User: What is the target, and where does the binder sit on it?

Expert: It is TsaE from Desulfatibacillum, a tRNA threonylcarbamoyladenosine biosynthesis protein, or possibly one domain of it. The site spans an exposed strand, neighbouring loops and a helical patch. All structures and outcomes here come from computation, with no affinity measured.

User: The target sequence is MPEYSRTFETNTASQTQDLGRRLGKTLKKGCVIALVGDLGAGKTCFVQGLARGLGVPEEVPITSPSYTLVNEYPARLTLQHADLYRLTGDADLEDIGLFDLADDQSVVVVEWADRSDFEDLKPDLFIHISAIEEMKRKIFLHPTGQPMVNLIKGLIFKF

The starting design, an 82-residue minibinder, is GRGRARVTVVAILVGLPGRPTLRVRVVNPVVETDDPEARRLVREILALADELEELAKGPVDVDRARELQARVIALQRELRRR

Here is the predicted structure of the unmutated complex.
């Protein structure tokens, strides 16, 4: 298999948040994560969990980024959270500088609704969250590069 | 053109949602070009970065920061096309 992917199903917002938390706890160095899903699919819920796993204190709320600005949350691995949902398809994401924010100590999470352009982003991890029933979510993870593949293979989450 | 020019400026909000602070990063600048328009764009981008830094010295006007950063992104796109 030249590619690897993994899919999880969650039945509650709390489970979606827990999956994000487990991923955050497992990450050992910085990376770029592309996060895709429709409005209301659970992206913010997942990022809230991820932030806790990275070490963002519980009392610090995680909110959606303003257009063009990056929200940064210092932690064991600093979370840098951006939403590029409204950027047009003619934008080169490398020119916006998000990859330049990535380093060994920062996890850059980019929310992006248009899946057709995710390969131009070249994330270390692509995540797609979709609703399959009223409270149920399907969370698809596609890692790039052997280190991320190994990390995702070892990710433990039951439901 | 004959050279390359790239200046990337990212405006970052820290400490949301209470009293956020603004950080400005100028990342990996490359100015290896004789193209006068590319050089002008670089100067404009850096001038906007200076405005963002001034904004960062006091209570952060998030709307103004958003506006300035939108102009930075537009100029960075124009610079890339050269």
């Amino acid at each position: 298999m030249p590619e690897y992917s993994r899919t999880f199903e969650t039945n509650t917002a709390s489970q979606t948040q827990d999956l994000g938390r487990r991923l955050g706890k497992t990450l050992k160095k910085g990376c770029v994560i592309a996060l895709v899903g429709d409005l209301g699919a659970g992206k913010t819920c997942f990022v809230q969990g991820l932030a806790r796993g990275l070490g963002v204190p519980e009392e610090v709320p995680i909110t959606s980024p303003s257009y063009t600005l990056v929200n940064e949350y210092p932690a064991r691995l600093t979370l840098q959270h951006a939403d590029l949902y409204r950027l047009t398809g003619d934008a080169d994401l490398e020119d916006i500088g998000l990859f330049d924010l990535a380093d060994d100590q920062s996890v850059v999470v980019v929310e992006w609704a248009d899946r057709s352009d995710f390969e131009d982003l070249k994330p270390d991890l692509f995540i797609h969250i979709s609703a399959i029933e009223e409270m149920k979510r399907k969370i698809f993870l596609h890692p790039t590069g052997q280190p991320m593949v190994n990390l995702i293979k070892g990710l433990i989450f039951k439901f | 053109g004959r050279g390359r020019a790239r200046v990337t400026v990212v405006a970052i909000l820290v400490g949301l949602p209470g009293r956020p602070t603004l950080r400005v990063r100028v990342v990996n600048p490359v100015v290896e070009t004789d193209d006068p328009e590319a050089r002008r764009l670089v100067r404009e981008i850096l001038a906007l970065a200076d405005e963002l830094e001034e904004l960062a010295k006091g209570p952060v006007d998030v709307d103004r920061a958003r506006e300035l950063q939108a102009r930075v992104i537009a100029l960075q796109r124009e610079l890339r096309r050269r």

How do they meet?

Expert: In the model, the binder's first strand pairs with the target's V70 and E72 through backbone hydrogen bonds. Its second strand reaches the target's D100 and L101, while its second helix lies along T68, L69, D95 and I96.

User: In that binder helix, A65 rests on the target's L69, and I73 on T68 and I96. What happens with A65->E and I73->L?

Expert: Predicted affinity falls sharply, and the variant cannot be placed reliably on the target. Glutamate may be too large and charged beside the target's L69, or leucine's different branching may fit poorly. The two effects cannot be separated.

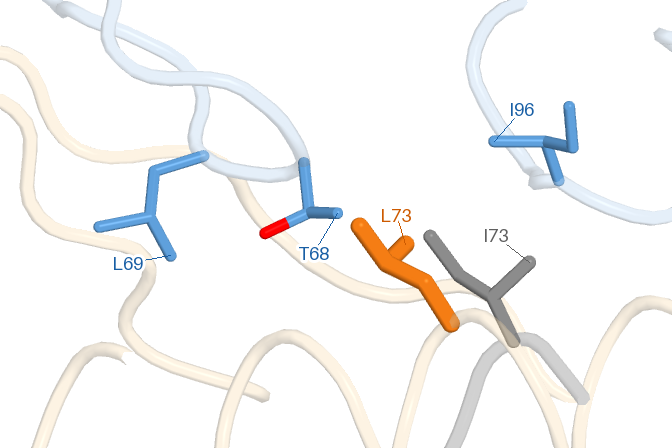
I73->L overlaid on the earlier design's pose near the target's T68, L69 and I96, with the old side chain gray, the new one orange and target residues blue. Here and below, any dashes link polar atoms that lie close in one sampled model; the description keeps to bonds found in a majority of the models.

User: The binder's R66, in the same helix, has a backbone hydrogen bond with the target's T68. What about R66->Y?

Expert: It is inferior by the score, again with no trustworthy pose. A rigid aromatic ring might be awkward against this loop, though there are no contacts to confirm that. The starting design stays.

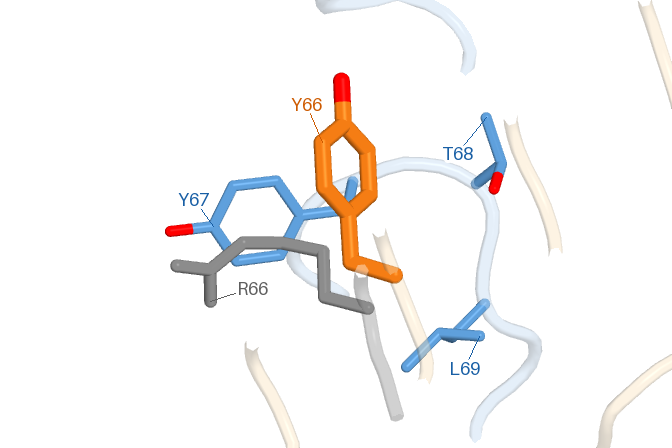
R66->Y beside the target's Y67, T68 and L69.

User: G15, in the binder's first strand, only grazes the target's E72. How does G15->Q fare?

Expert: Predicted affinity rises, making this the best design so far. Q15 forms a backbone hydrogen bond with the target's E72 and lies against Y73. Glycine is flexible and a poor strand former, so glutamine probably steadies the pairing while adding a side chain to pack with.

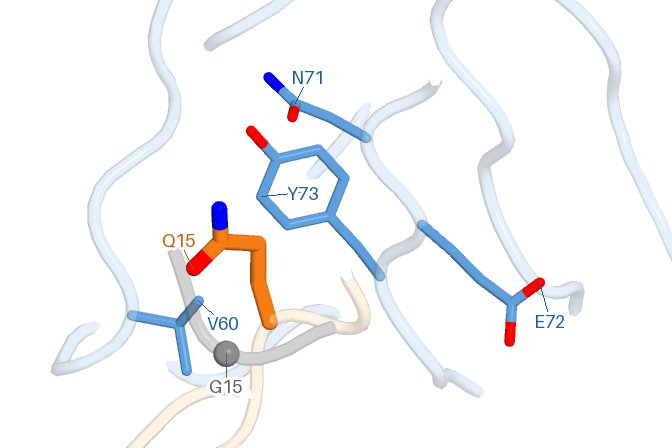
G15->Q with the target's V60, N71, E72 and Y73.

User: The binder's R66 now contacts the target's S66 and L69, and its helix neighbour Q69 contacts T68 and L69. What do R66->E and Q69->M do?

Expert: The pair is superior by the score, and both swaps are carried forward. E66 still touches the target's L69, and M69 has the same partners as the glutamine. Methionine may suit that leucine better, or a smaller residue than arginine may sit more easily, but neither swap can take the credit alone.

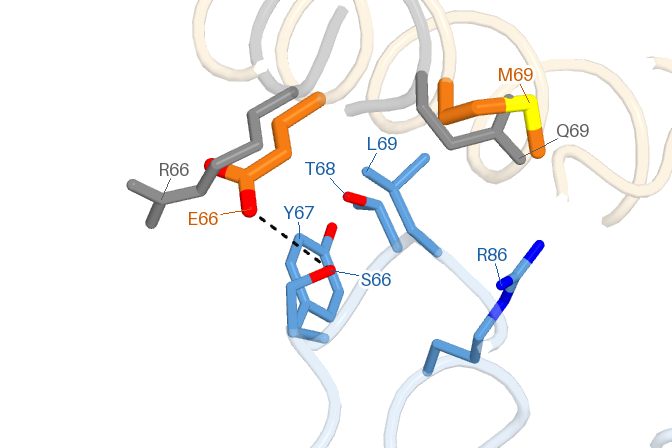
R66->E and Q69->M near the target's S66, Y67, T68, L69 and R86.

User: Next come E37->I in the binder's first helix and Q76->K in its second. Neither old residue has a lasting target contact here.

Expert: Predicted affinity holds level, so neither is kept. I37 makes no steady contact. K76 forms a salt bridge with the target's D95 and a hydrogen bond to its backbone, and the binder's R80 pairs with D95 too. Losses elsewhere, at the target's D100 and R86, may offset these gains.

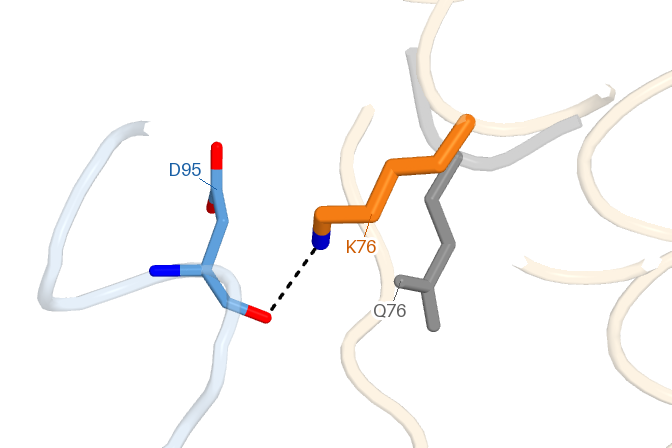
Q76->K beside the target's D95.

User: And Q76->K alone, from that same unengaged glutamine?

Expert: The score is again about unchanged, and Q76 stays. The lysine lies against the target's D95 and bonds to its backbone, without the salt bridge. An exposed polar contact may do little more than replace bonds to water.

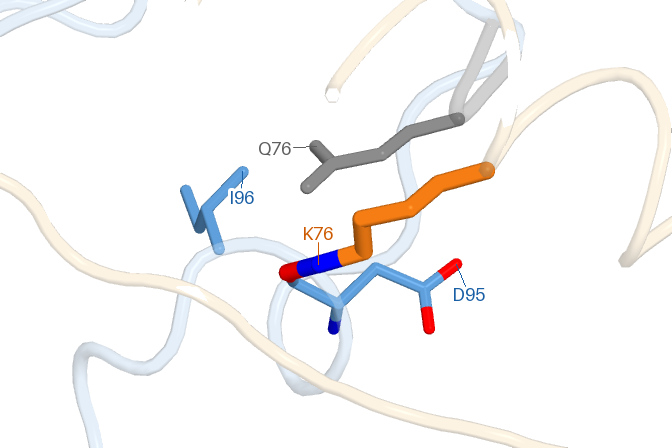
Q76->K with the target's D95 and I96.

User: The binder's E66 leans on the target's L69, while R80, late in the same helix, just brushes A91 and D92. What about E66->Q with R80->S?

Expert: They tie with the best design so far and are left behind. Q66 keeps the L69 contact and hydrogen-bonds to the target's S66, while S80 has no steady partner. This suggests that position 66 needs no negative charge, and that R80 contributes little in this design.

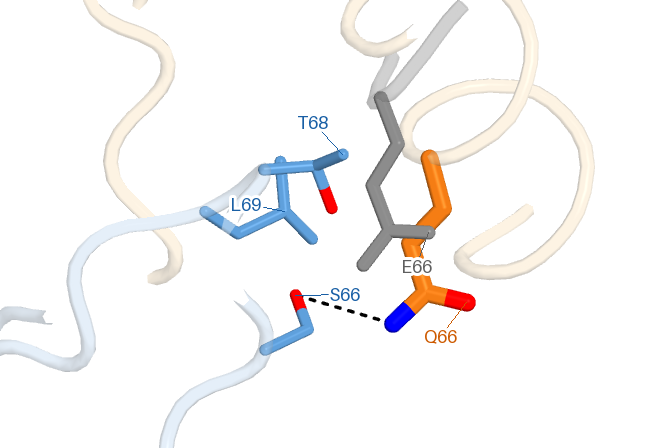
E66->Q near the target's S66, T68 and L69.

User: V26, in the binder's second strand, has no regular contact with the target. Does V26->R matter?

Expert: Predicted affinity stays about the same, and valine remains. The binder's N28 gains a hydrogen bond to the target's D100, but the arginine itself finds no partner, probably because it lies outside the interface.

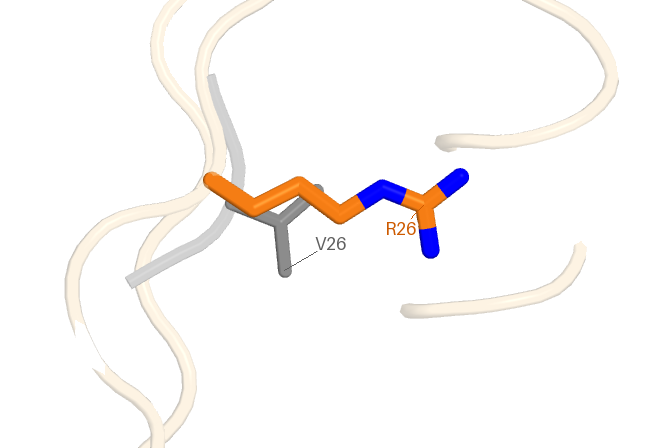
V26->R, with no target residue near enough to draw.

User: On that strand, P20 has no steady target contact, and R23 forms a salt bridge with the target's E72. What follows from P20->Q and R23->A?

Expert: Predicted affinity rises, and this variant becomes the best design so far. Neither new residue holds on to the target, and the salt bridge is gone, so the contacts do not explain the gain. Removing proline may regularize the strand, or removing arginine may ease crowding, but neither is tested alone.

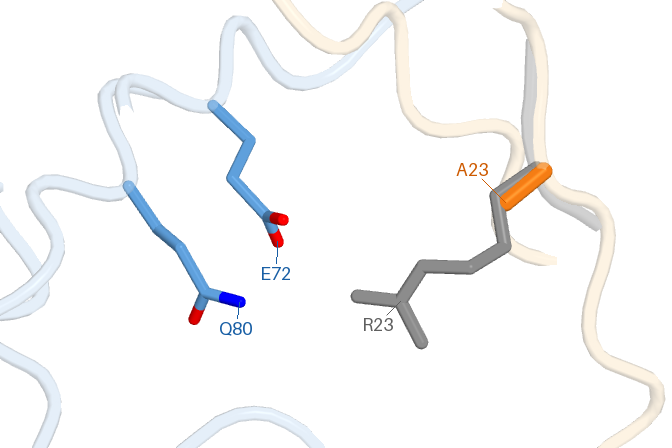
R23->A near the target's E72 and Q80.

User: In this design, the binder's R80 has a salt bridge with the target's D95. How does R80->W compare?

Expert: It is inferior by the score and is dropped. Tryptophan settles against the target's T88 and A91, and the binder's I73 loses touch with Y67. The ring's packing apparently cannot make up for the lost charge pair and the shift along the helix.

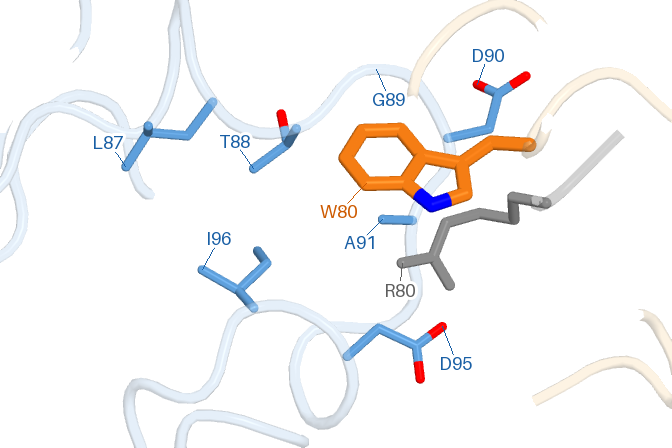
R80->W among the target's L87, T88, G89, D90, A91, D95 and I96.

User: What about I73->F with R80->Q? The binder's isoleucine sits on the target's Y67 and T68, and its arginine pairs with D95.

Expert: Predicted affinity falls, so both are discarded. F73 retains only T68, Q80 trades the salt bridge for a hydrogen bond, and the binder's M69 leaves the target's L69. The bulky ring may displace the helix, though the missing charge could also be responsible.

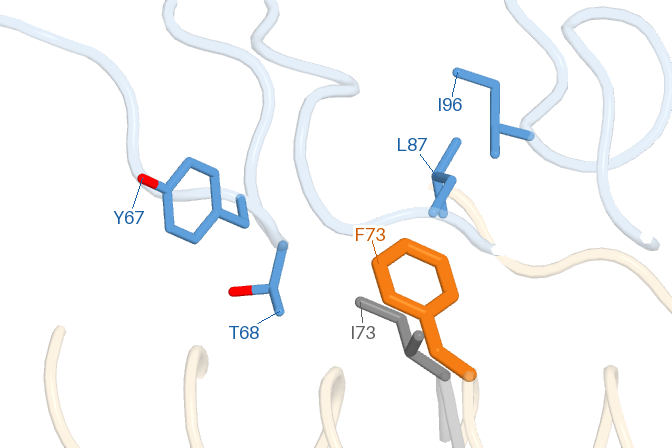
I73->F near the target's Y67, T68, L87 and I96.

User: The binder's A11 pairs backbone to backbone with the target's V70, and E66 bonds to S66 and touches L69. How do A11->V and E66->T do?

Expert: This variant is inferior by the score and is not kept. V11 preserves the pairing and reaches the target's L69, while T66 moves to T68. The binder's M69 loses L69, and its first strand loses I96 and L101. Valine may crowd the leucine, or threonine may be too short and suit the helix poorly.

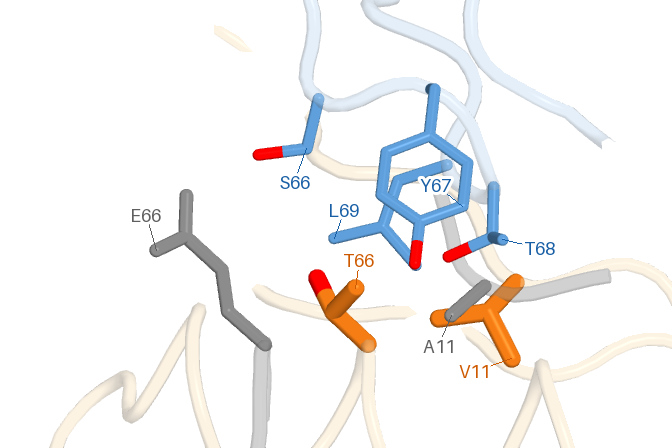
E66->T and A11->V with the target's S66, Y67, T68 and L69.

User: The binder's V27, in the second strand, covers the target's G97 and D100, and M69 covers T68 and L69. What about V27->S and M69->Q?

Expert: Predicted affinity hardly moves, and the best design so far stands. S27 only skims D100, which gains a hydrogen bond from the binder's T8. Q69 keeps both partners, suggesting that a long, flexible side chain serves here even with a polar tip.

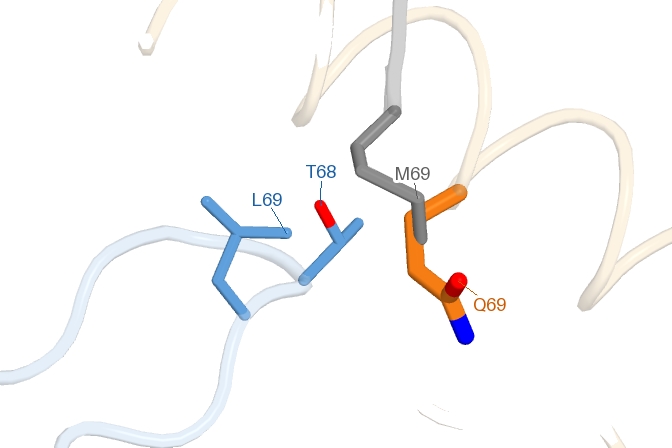
M69->Q beside the target's T68 and L69.

User: I12, in the binder's first strand, lies against the target's E72 and L101. What does I12->L do?

Expert: The two are comparable by the score, and isoleucine stays. Leucine touches the target's V70, E72 and Q80 but leaves L101. With contacts also gained and lost elsewhere, this looks like an even trade between similar hydrophobic side chains.

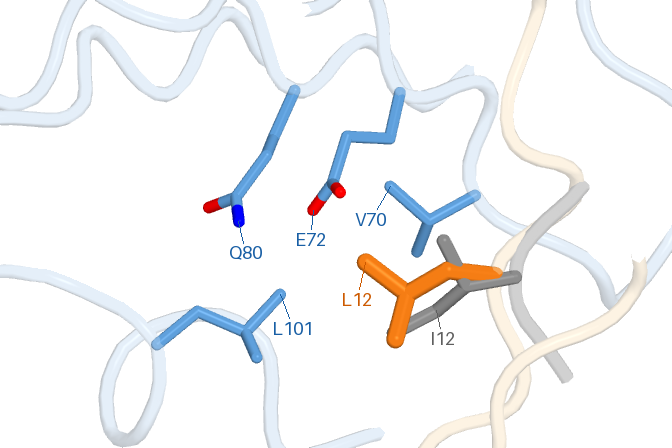
I12->L among the target's V70, E72, Q80 and L101.

User: And R80->I, at the binder arginine that pairs with the target's D95?

Expert: Predicted affinity falls, and arginine stays. Isoleucine finds no lasting partner, and the binder's contacts with the target's L101 and Y67 disappear. The salt bridge probably helps hold this design in place, which would also fit serine being tolerated earlier, when that bridge was absent.

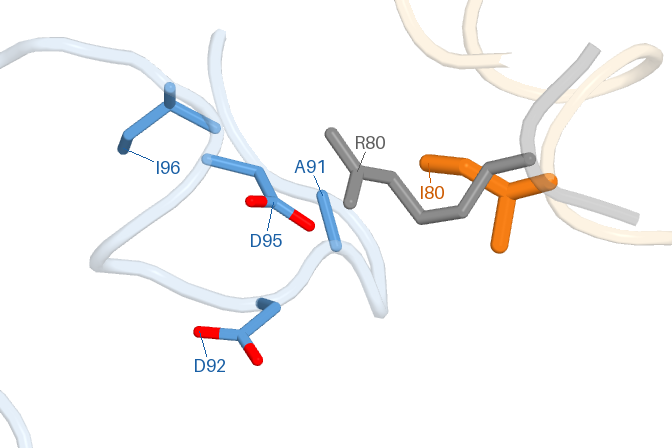
R80->I near the target's A91, D92, D95 and I96.

User: Which design comes out best overall?

Expert: The one carrying G15->Q, P20->Q, R23->A, R66->E and Q69->M. Its predicted affinity is far above the starting design's, and its interface is modelled with confidence.

Its sequence is GRGRARVTVVAILVQLPGRQTLAVRVVNPVVETDDPEARRLVREILALADELEELAKGPVDVDRAEELMARVIALQRELRRR

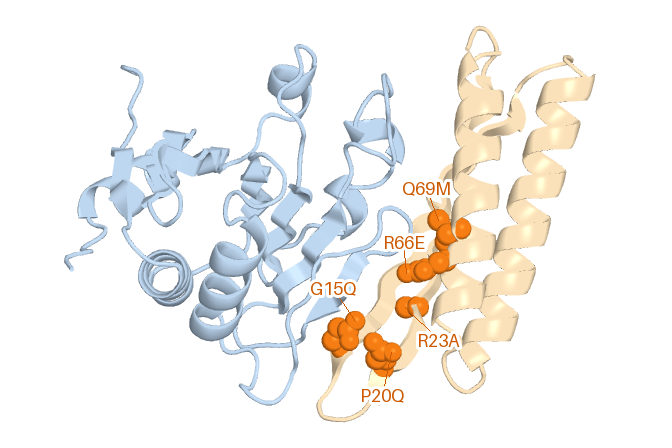
The final complex, with the target pale blue, the binder pale orange and side chains that differ from the start as orange spheres.

User: So what does this target want from a binder?

Expert: The predictions favor a strand paired with the target's V70 and E72 through binder positions 11, 13 and 15. Glutamine beats glycine at 15, and either isoleucine or leucine serves at 12. A side-chain salt bridge to the target's E72 appears dispensable.

They also favor a helix fitted against the target's Y67, T68 and L69, with glutamate or glutamine at binder position 66 and methionine or glutamine at 69. Alanine at 11 and 65 and isoleucine at 73 are the safer choices, although their replacements appear only in paired swaps. Arginine is preferred at 80 where it reaches the target's D95.

The predictions argue against tyrosine at binder position 66 and against tryptophan or isoleucine at 80, and they show no benefit from added positive charge at 26 or 76.